Mutating a minibinder against a halobacterial Tat signal domain protein

The target was a Tat (twin-arginine translocation) pathway signal sequence domain-containing protein from Halobacteria.

Target sequence: MSLPTRRRFLQAGFLTASVGSSGCLGLFESYPQTGLLLVNWGGEQPRTVVVRVTDTDDETLYHDTLTVPADGRLERENIVDTGPINVSAYVEGNPEFPFDRFFDFAGCRAARPVITVRNGVVTRIGKQDTCRPDEEPHD

Starting binder sequence: MEEIKEYAKKNLEEVKELFPEQKELQEEYEKFQKELIAIALSSKELITKKQFDEAWNKVYEKLKDKYSEDQLEELKGEGMLLLMFLVKWQKANQ

Predicted complex (target, then binder):
Amino acid sequence: MSLPTRRRFLQAGFLTASVGSSGCLGLFESYPQTGLLLVNWGGEQPRTVVVRVTDTDDETLYHDTLTVPADGRLERENIVDTGPINVSAYVEGNPEFPFDRFFDFAGCRAARPVITVRNGVVTRIGKQDTCRPDEEPHD
Amino acid sequence: MEEIKEYAKKNLEEVKELFPEQKELQEEYEKFQKELIAIALSSKELITKKQFDEAWNKVYEKLKDKYSEDQLEELKGEGMLLLMFLVKWQKANQ
């Protein structure tokens, strides 16, 4: 099973999927069941965060209002399973201070954005992911 | 005014703790910080997220080839804390 055979095998496998619209000519991209982690970093009170995840056409894929405990965390599983995505978040009461980040988790086995709140504002949208490294030897 | 100077000093020290010995990054952040402060002091209206984003893009463009996206995201977060401080200061001093 060489690199060309793996590429051909993957193309053949994805040709059997219902991808006759745009993906039938190449590799079918896969996306993980993407999670979400919110962290209230050192917060003395709970914080309510408004999270919106959109696709590249700005259509909403996930929208929720989540309360993160003081100095705590909140997890969600499987908020989206497609991508690429834009994650936007703000703390309730402060909608003028949104934080946004774009992610493309194509080919990852697991992924979740990590939204950190400090002093009543979102200060970071990080990530935790397991994405496939380059498997092919460099010639 | 003294409040802004005190906060700016603390904000810059946090950046220096996050990125020790990273002189170029620290210098570009300080320029960005001064730009935001100047906007907040010179404007009759509250400094906006759009103005923040425009100033931030200058920092990002200079640093993007030397630092990872995760590092620059963390730096931007310190900027967001500064932005929130400046808005609160403007509301208290209008």
């Amino acid at each position: 099973m060489s690199l060309p055979t793996r590429r051909r095998f993957l193309q053949a496998g994805f040709l059997t999927a219902s991808v006759g619209s745009s993906g039938c000519l190449g590799l079918f991209e896969s996306y993980p069941q993407t999670g979400l982690l919110l962290v209230n970093w050192g917060g003395e009170q709970p914080r309510t965060v408004v999270v919106r995840v959109t696709d590249t056409d700005d259509e909403t894929l996930y929208h929720d209002t989540l309360t993160v405990p003081a100095d705590g965390r909140l997890e969600r599983e499987n908020i989206v399973d497609t991508g690429p995505i834009n994650v936007s978040a703000y703390v309730e009461g402060n909608p003028e201070f949104p934080f946004d980040r774009f992610f493309d988790f194509a080919g990852c086995r697991a992924a979740r954005p990590v939204i950190t709140v400090r002093n009543g504002v979102v200060t970071r949208i990080g990530k935790q992911d397991t994405c496939r490294p380059d498997e092919e030897p460099h010639d | 005014m003294e409040e802004i100077k005190e906060y700016a000093k603390k904000n810059l020290e946090e950046v220096k703790e996050l990125f020790p010995e990273q002189k170029e990054l620290q210098e570009e952040y300080e320029k960005f910080q001064k730009e935001l402060i100047a906007i907040a002091l010179s404007s009759k209206e509250l400094i906006t997220k759009k103005q923040f984003d425009e100033a931030w893009n200058k920092v990002y463009e200079k640093l993007k080839d030397k630092y990872s996206e995760d590092q620059l995201e963390e730096l931007k977060g310190e900027g967001m804390l500064l932005l929130m401080f400046l808005v609160k200061w403007q509301k208290a001093n209008q």

All structures and effects on binding described here were computed, and none has been tested by experiment.

The first variant made E78K and L81K in the binder's fourth helix. E78 had formed a salt bridge with the target's R118, and L81 had packed against its R118, N119 and T123. The predicted outcome was a large loss, so the starting design remained the incumbent. No reliable pose emerged, but two new positive charges beside an arginine were probably repulsive.

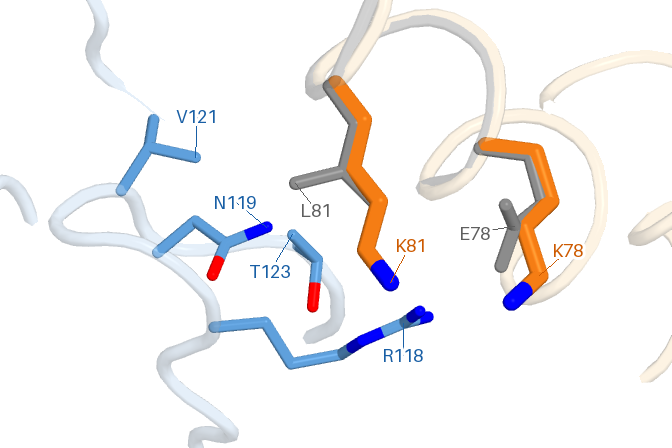
E78K and L81K overlaid on the earlier pose near target R118, N119 and T123, with old side chains gray, new ones orange and target residues blue. These views use one predicted model apiece and draw its polar contacts as dashes; a bond that most other predictions lack is treated as absent in the text.

Next came E14D, E78D and M80Y. Binder E14, in the first helix, had only grazed the target's R118, E78 had paired with it, and M80 had rested on the target's F97 and F99. Together they produced a gain in predicted binding, and the variant became the incumbent. D14 made no lasting contact and D78 kept the salt bridge. Y80 spread across target F97, P98, F99 and V121 and hydrogen-bonded to the P98 backbone, while binder K49 lost its own bond there. The broader aromatic contact may have helped, although it was not tested alone.

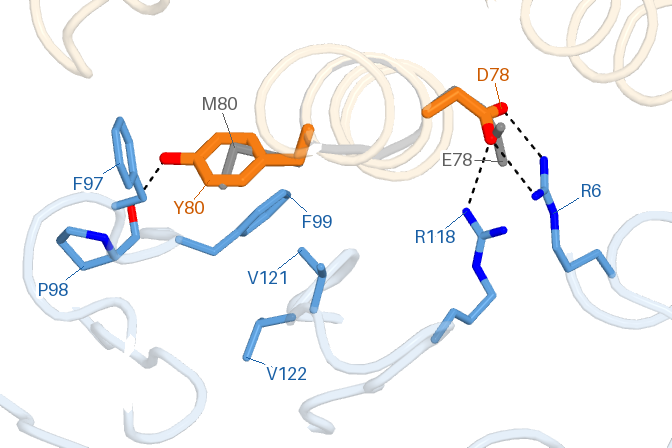
M80Y and E78D near target F97, P98, F99 and R118, with the old binder overlaid on the new pose.

S68D altered a binder loop residue with no stable contact, and the accompanying M84E replaced a fourth-helix methionine lying against the target's N94, F97 and V121. Relative to the incumbent, the computed result was a heavy loss. D68 stayed unengaged. E84 hydrogen-bonded to the target's G120 backbone and touched V121 but left F97, and binder Y80 and L81 both lost V121. A carboxylate probably suited this nonpolar patch poorly.

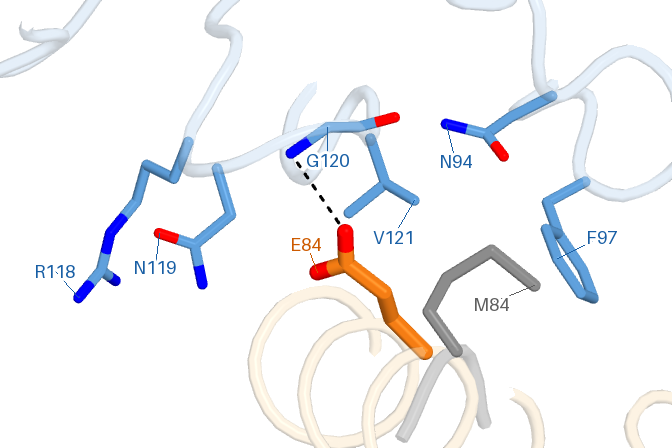
M84E beside target N94, F97, G120 and V121.

D78Q and L81S replaced the binder's acidic partner for target R118 and the leucine covering target R118, V121 and T123. The pair sharply weakened predicted binding, and the incumbent stood. The model found no dependable pose. Since neither mutation added a positive charge, losing the salt bridge, the leucine's packing or both was apparently damaging enough.

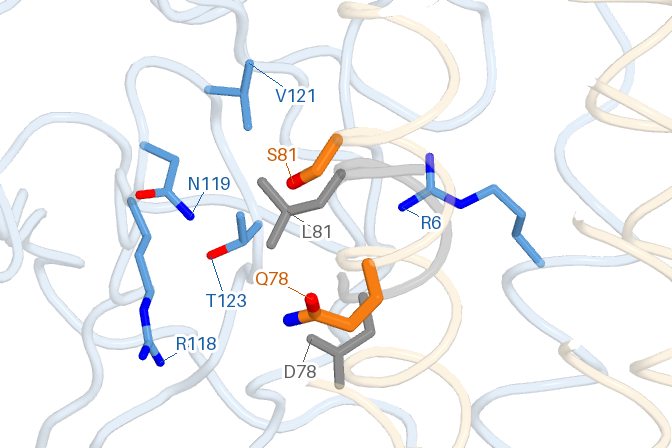
L81S and D78Q near target R118, V121 and T123.

D70E and D78E lengthened two fourth-helix acids, the first paired with the target's R101 and R124, the second with its R118. The prediction placed this variant above the incumbent, which it replaced. Both glutamates kept the same partners, while binder E74 lost a salt bridge to R124. Longer side chains may have reached the arginines more comfortably, but the contacts offered no clear explanation.

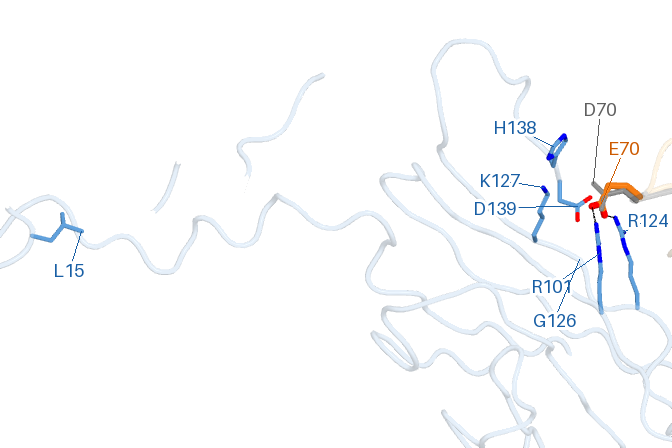
D70E with target R101 and R124.

Y80I and L82F followed in the same helix. Y80 had covered the target's F97, P98 and F99 and bonded to the P98 backbone, whereas L82 had no regular partner. Modeled binding worsened greatly, and the pair was set aside. I80 touched only target F99 and V121, and F82 made no stable contact. Binder K49 lost the target's F97 and D100, and binder E73 lost its backbone bond to target I125. In this background, the smaller side chain may have left the aromatic patch poorly covered.

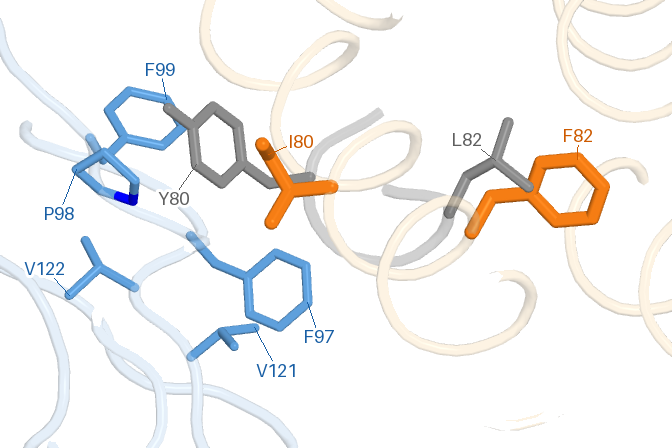
Y80I and L82F near target F97, P98, F99 and V121.

The next variant combined E6K, at a first-helix position without a steady contact, with M84Y, where the methionine had met the target's N94, F97 and V121. Its expected effect was a large loss, leaving the incumbent in place. K6 remained unengaged. Y84 hydrogen-bonded to N94 and kept F97 and V121, and binder K91 gained a salt bridge to target E96, but binder K49 lost F97 and L81 lost V121. The ring may have disturbed its neighbors, though these mixed changes hardly explained so large a drop.

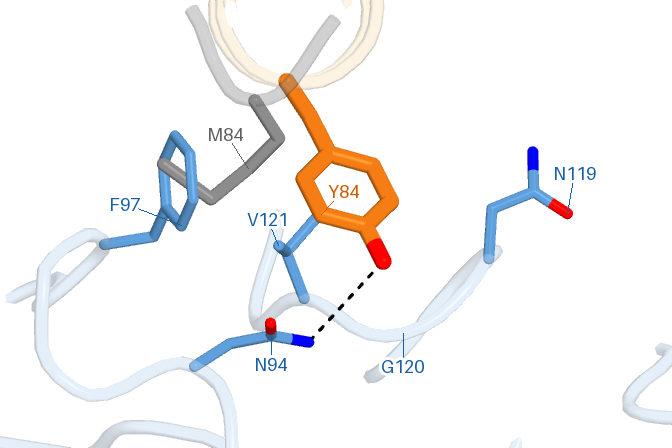
M84Y beside target N94, F97 and V121.

I47H changed a binder loop residue that brushed the target's F97, and G77S a fourth-helix glycine that lightly touched its F99 and T123. These produced a steep fall in predicted binding and were discarded. With no trustworthy pose, the cause was uncertain, but the glycine may have allowed a close approach that even serine obstructed.

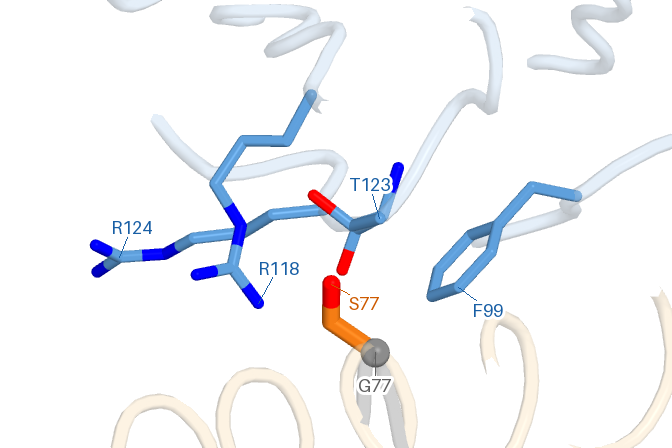
G77S overlaid on the earlier pose near target F99 and T123.

K76E was then combined with Y80I, L82F and M84Y. Binder K76 had lain on the target's F99, Y80 on its F97, P98 and F99, and M84 on its N94, F97 and V121, while L82 had no steady contact. Against the incumbent the computed result was a gain, and all four were carried forward. The pose shifted. E76 still lay on F99, I80 met F99 and target T123, and F82 stayed unengaged. Y84 bonded to N94 and packed against target F97, N119 and V121. Binder E73 gained a salt bridge to target R124, and K49 regained its bond to the P98 backbone, although binder E70 lost target R101.

Three of these mutations had appeared in earlier losing variants, so their value seemed to depend on context. Reversing the charge at binder position 76 may have suited the arginine-rich surface, or the smaller residue at 80 may have accommodated the larger one at 84. No variant separated these possibilities.

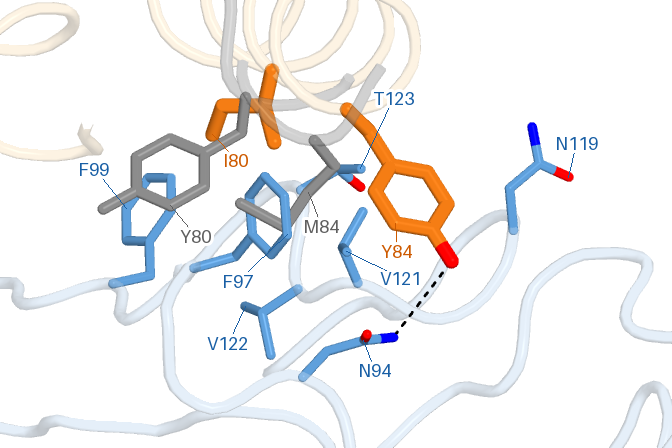
Y80I and M84Y among target N94, F97, F99, V121 and T123.

Another variant carried K49H, E69L, E70W and Y84M. K49, in the binder's third helix, had packed on the target's P98 and bonded to its backbone. E69 had skimmed target R101, E70 had paired with R124, and Y84 had contacted N94, F97, N119 and V121. The set greatly weakened modeled binding and was dropped. No convincing pose was found. Methionine had served at 84 before, so losing two acids and the lysine's hydrogen bond seemed the likelier cause.

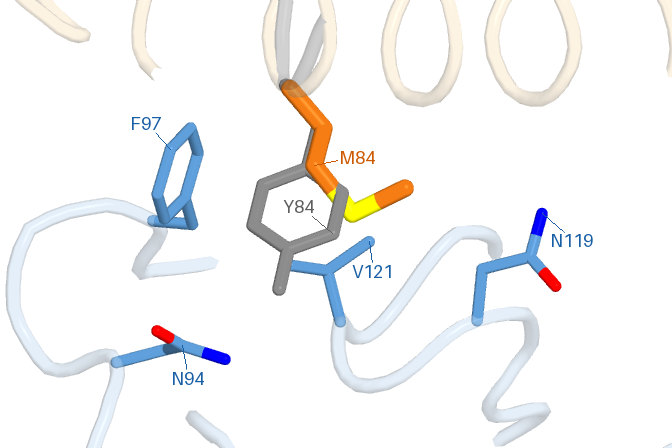
Y84M overlaid on the earlier pose near target N94, F97, N119 and V121.

F52G removed a third-helix ring with no stable target contact, and Y84L replaced the tyrosine that had bonded to the target's N94 and packed on its F97, N119 and V121. The prediction put this variant ahead, making it the incumbent. G52 stayed unengaged. L84 kept all three packing partners without the hydrogen bond, and binder K49 recovered F97. Nonpolar fit seemed to matter more here than the bond, although an indirect effect of F52G could not be excluded.

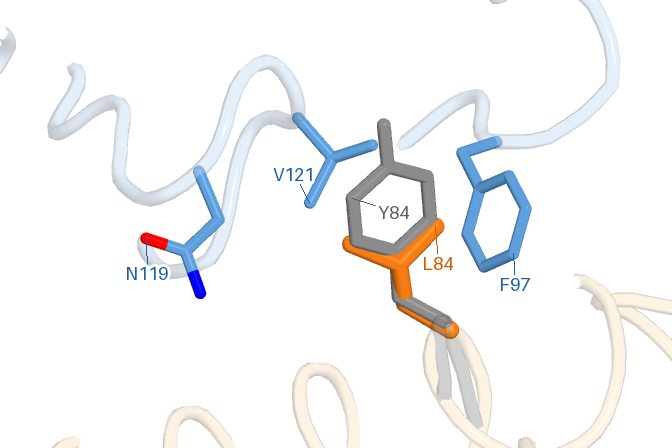
Y84L with target F97, N119 and V121, the old binder overlaid on the new pose.

E73D and L81M came next. Binder E73 had formed salt bridges with the target's R101 and R124, and L81 had packed on its R118, N119 and T123. Predicted binding worsened, and the incumbent held. In a shifted pose, D73 paired with target R6 and R101 and still touched R124, but without that salt bridge. M81 lost T123. Either the shorter acid or the loss of leucine's branched shape could have been responsible.

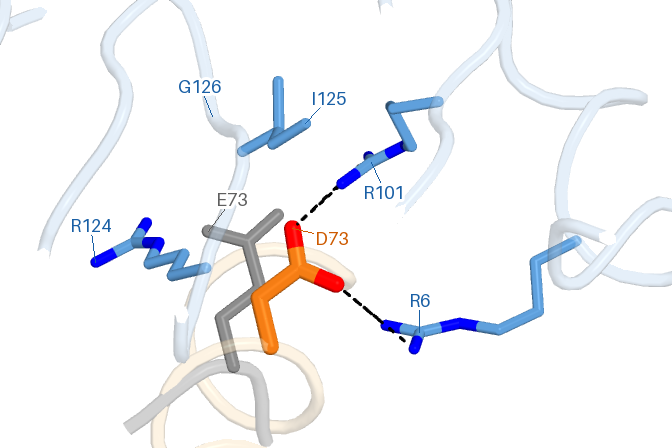
E73D with target R6, R101 and R124.

E73D returned with E54S and Y60W, at two third-helix positions lacking steady contacts, so only the glutamate bridging target R101 and R124 lay at the interface. The expected outcome was again a loss, and the variant was not kept. S54 and W60 stayed unengaged, and D73 kept the R101 salt bridge but lost the one to R124. The repetition suggested that aspartate was too short to serve both arginines.

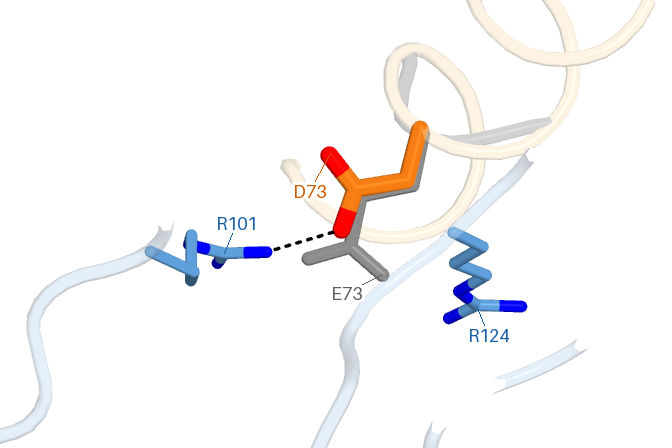
E73D with target R101 and R124, the old binder overlaid on the new pose.

E69R and E73I replaced two fourth-helix acids, E69 by then without a regular partner and E73 paired with the target's R101 and R124. They produced a large loss in computed binding and were rejected. The pose moved and binder K49 lost target F97. I73 packed on R124 but could form no salt bridge, and R69 sat close to the like-charged R101. Attraction had probably given way to repulsion.

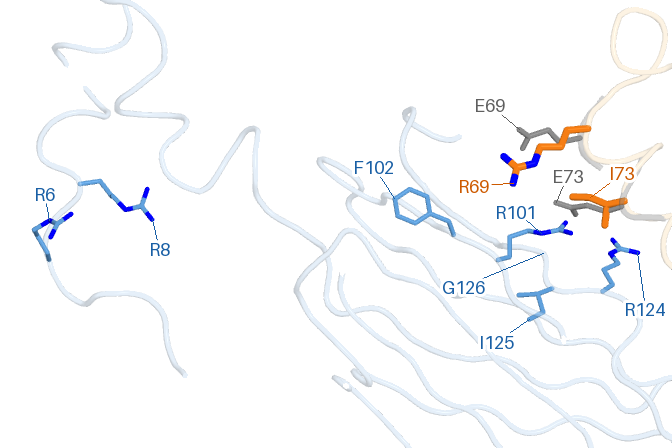
E73I and E69R near target R101 and R124.

L81R and L83F changed two fourth-helix leucines, the first lying on the target's R118, N119 and T123, the second on its F97. The predicted result was a severe loss, so the incumbent stayed. No reliable pose formed. As with the earlier lysine, a positive charge at 81 probably conflicted with R118, and the phenylalanine's share remained unknown.

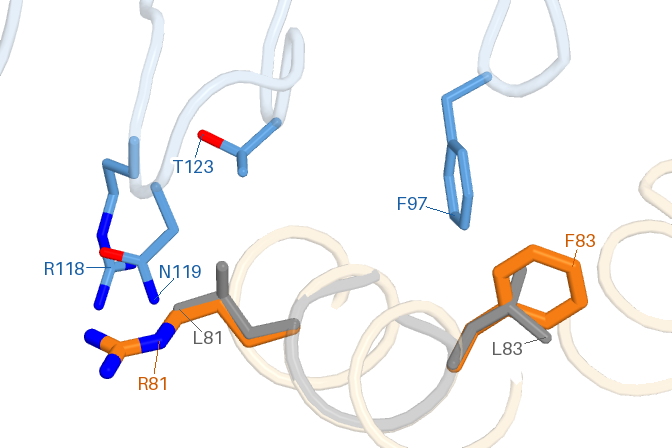
L81R and L83F overlaid on the earlier pose near target F97, R118 and T123.

G77F and K91E altered the binder glycine that just reached the target's T123 and the lysine paired with its E96. Modeled binding weakened drastically, and neither was retained. The model gave no dependable pose. The ring may have lacked room, and a glutamate at 91 would probably have repelled E96.

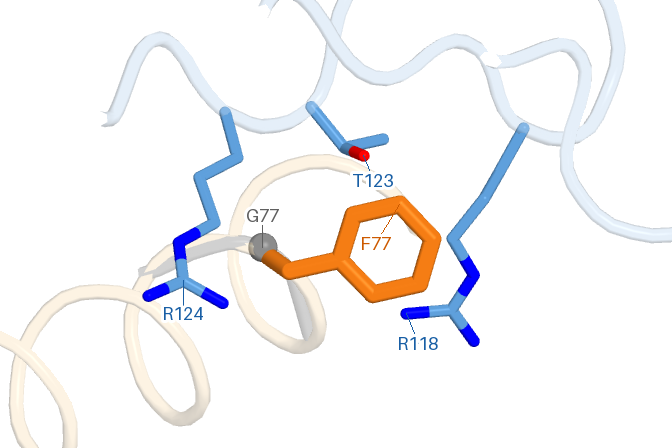
G77F overlaid on the earlier pose near target R118, T123 and R124.

D53L changed a third-helix residue with no steady contact, while G77Q added a side chain to the glycine bordering the target's T123. The prediction placed the variant far below the incumbent. L53 remained unengaged. Q77 hydrogen-bonded to T123 and packed on it and target R124, while binder K49 lost target F97. Every variant replacing G77 had fared badly, which suggested that close approach mattered more than added contacts, although each carried a second mutation.

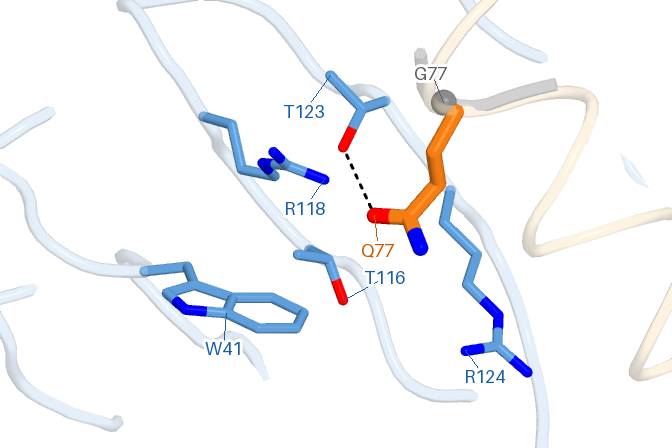
G77Q beside target T123 and R124.

The best design overall was therefore the variant that introduced F52G and Y84L. It had a confidently modeled interface and far better predicted binding than the start, from which it differed by E14D, F52G, D70E, K76E, M80I, L82F and M84L.

Final binder sequence: MEEIKEYAKKNLEDVKELFPEQKELQEEYEKFQKELIAIALSSKELITKKQGDEAWNKVYEKLKDKYSEEQLEELEGEGILFLLFLVKWQKANQ

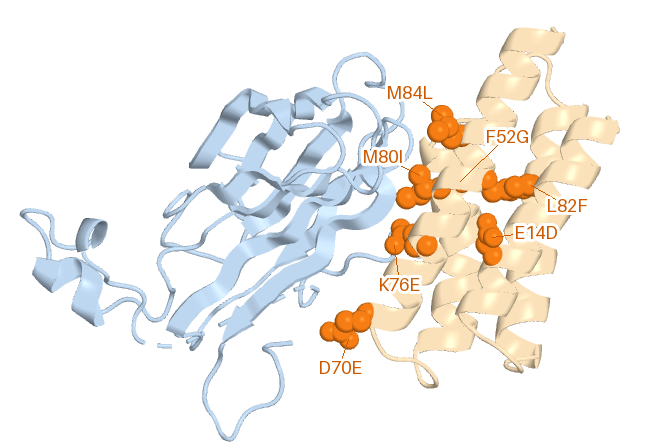
The final complex, with the target pale blue, the binder pale orange and side chains that differ from the start shown as orange spheres.

The predictions favored a fourth helix that offered nonpolar side chains to the target's aromatic patch and acids to its arginines. Binder I80 covered target F99 and T123, L81 lay on R118, N119 and T123, and L83, L84 and V87 gathered around F97, with L84 also reaching V121. Tyrosine could serve at 80 or 84, depending on its neighbors. Binder glutamates supplied the salt bridges, E73 to R101 and R124, E76 to R101 and E78 to R118. Binder K49 held the target's P98 backbone, and K91 paired with its E96. Although mutations were always tested in combination, the predictions argued against positive charge at binder positions 69, 78 and 81, a shorter or uncharged residue at 73, a small polar one at 81, an acid at 84 or 91, and anything larger than glycine at 77.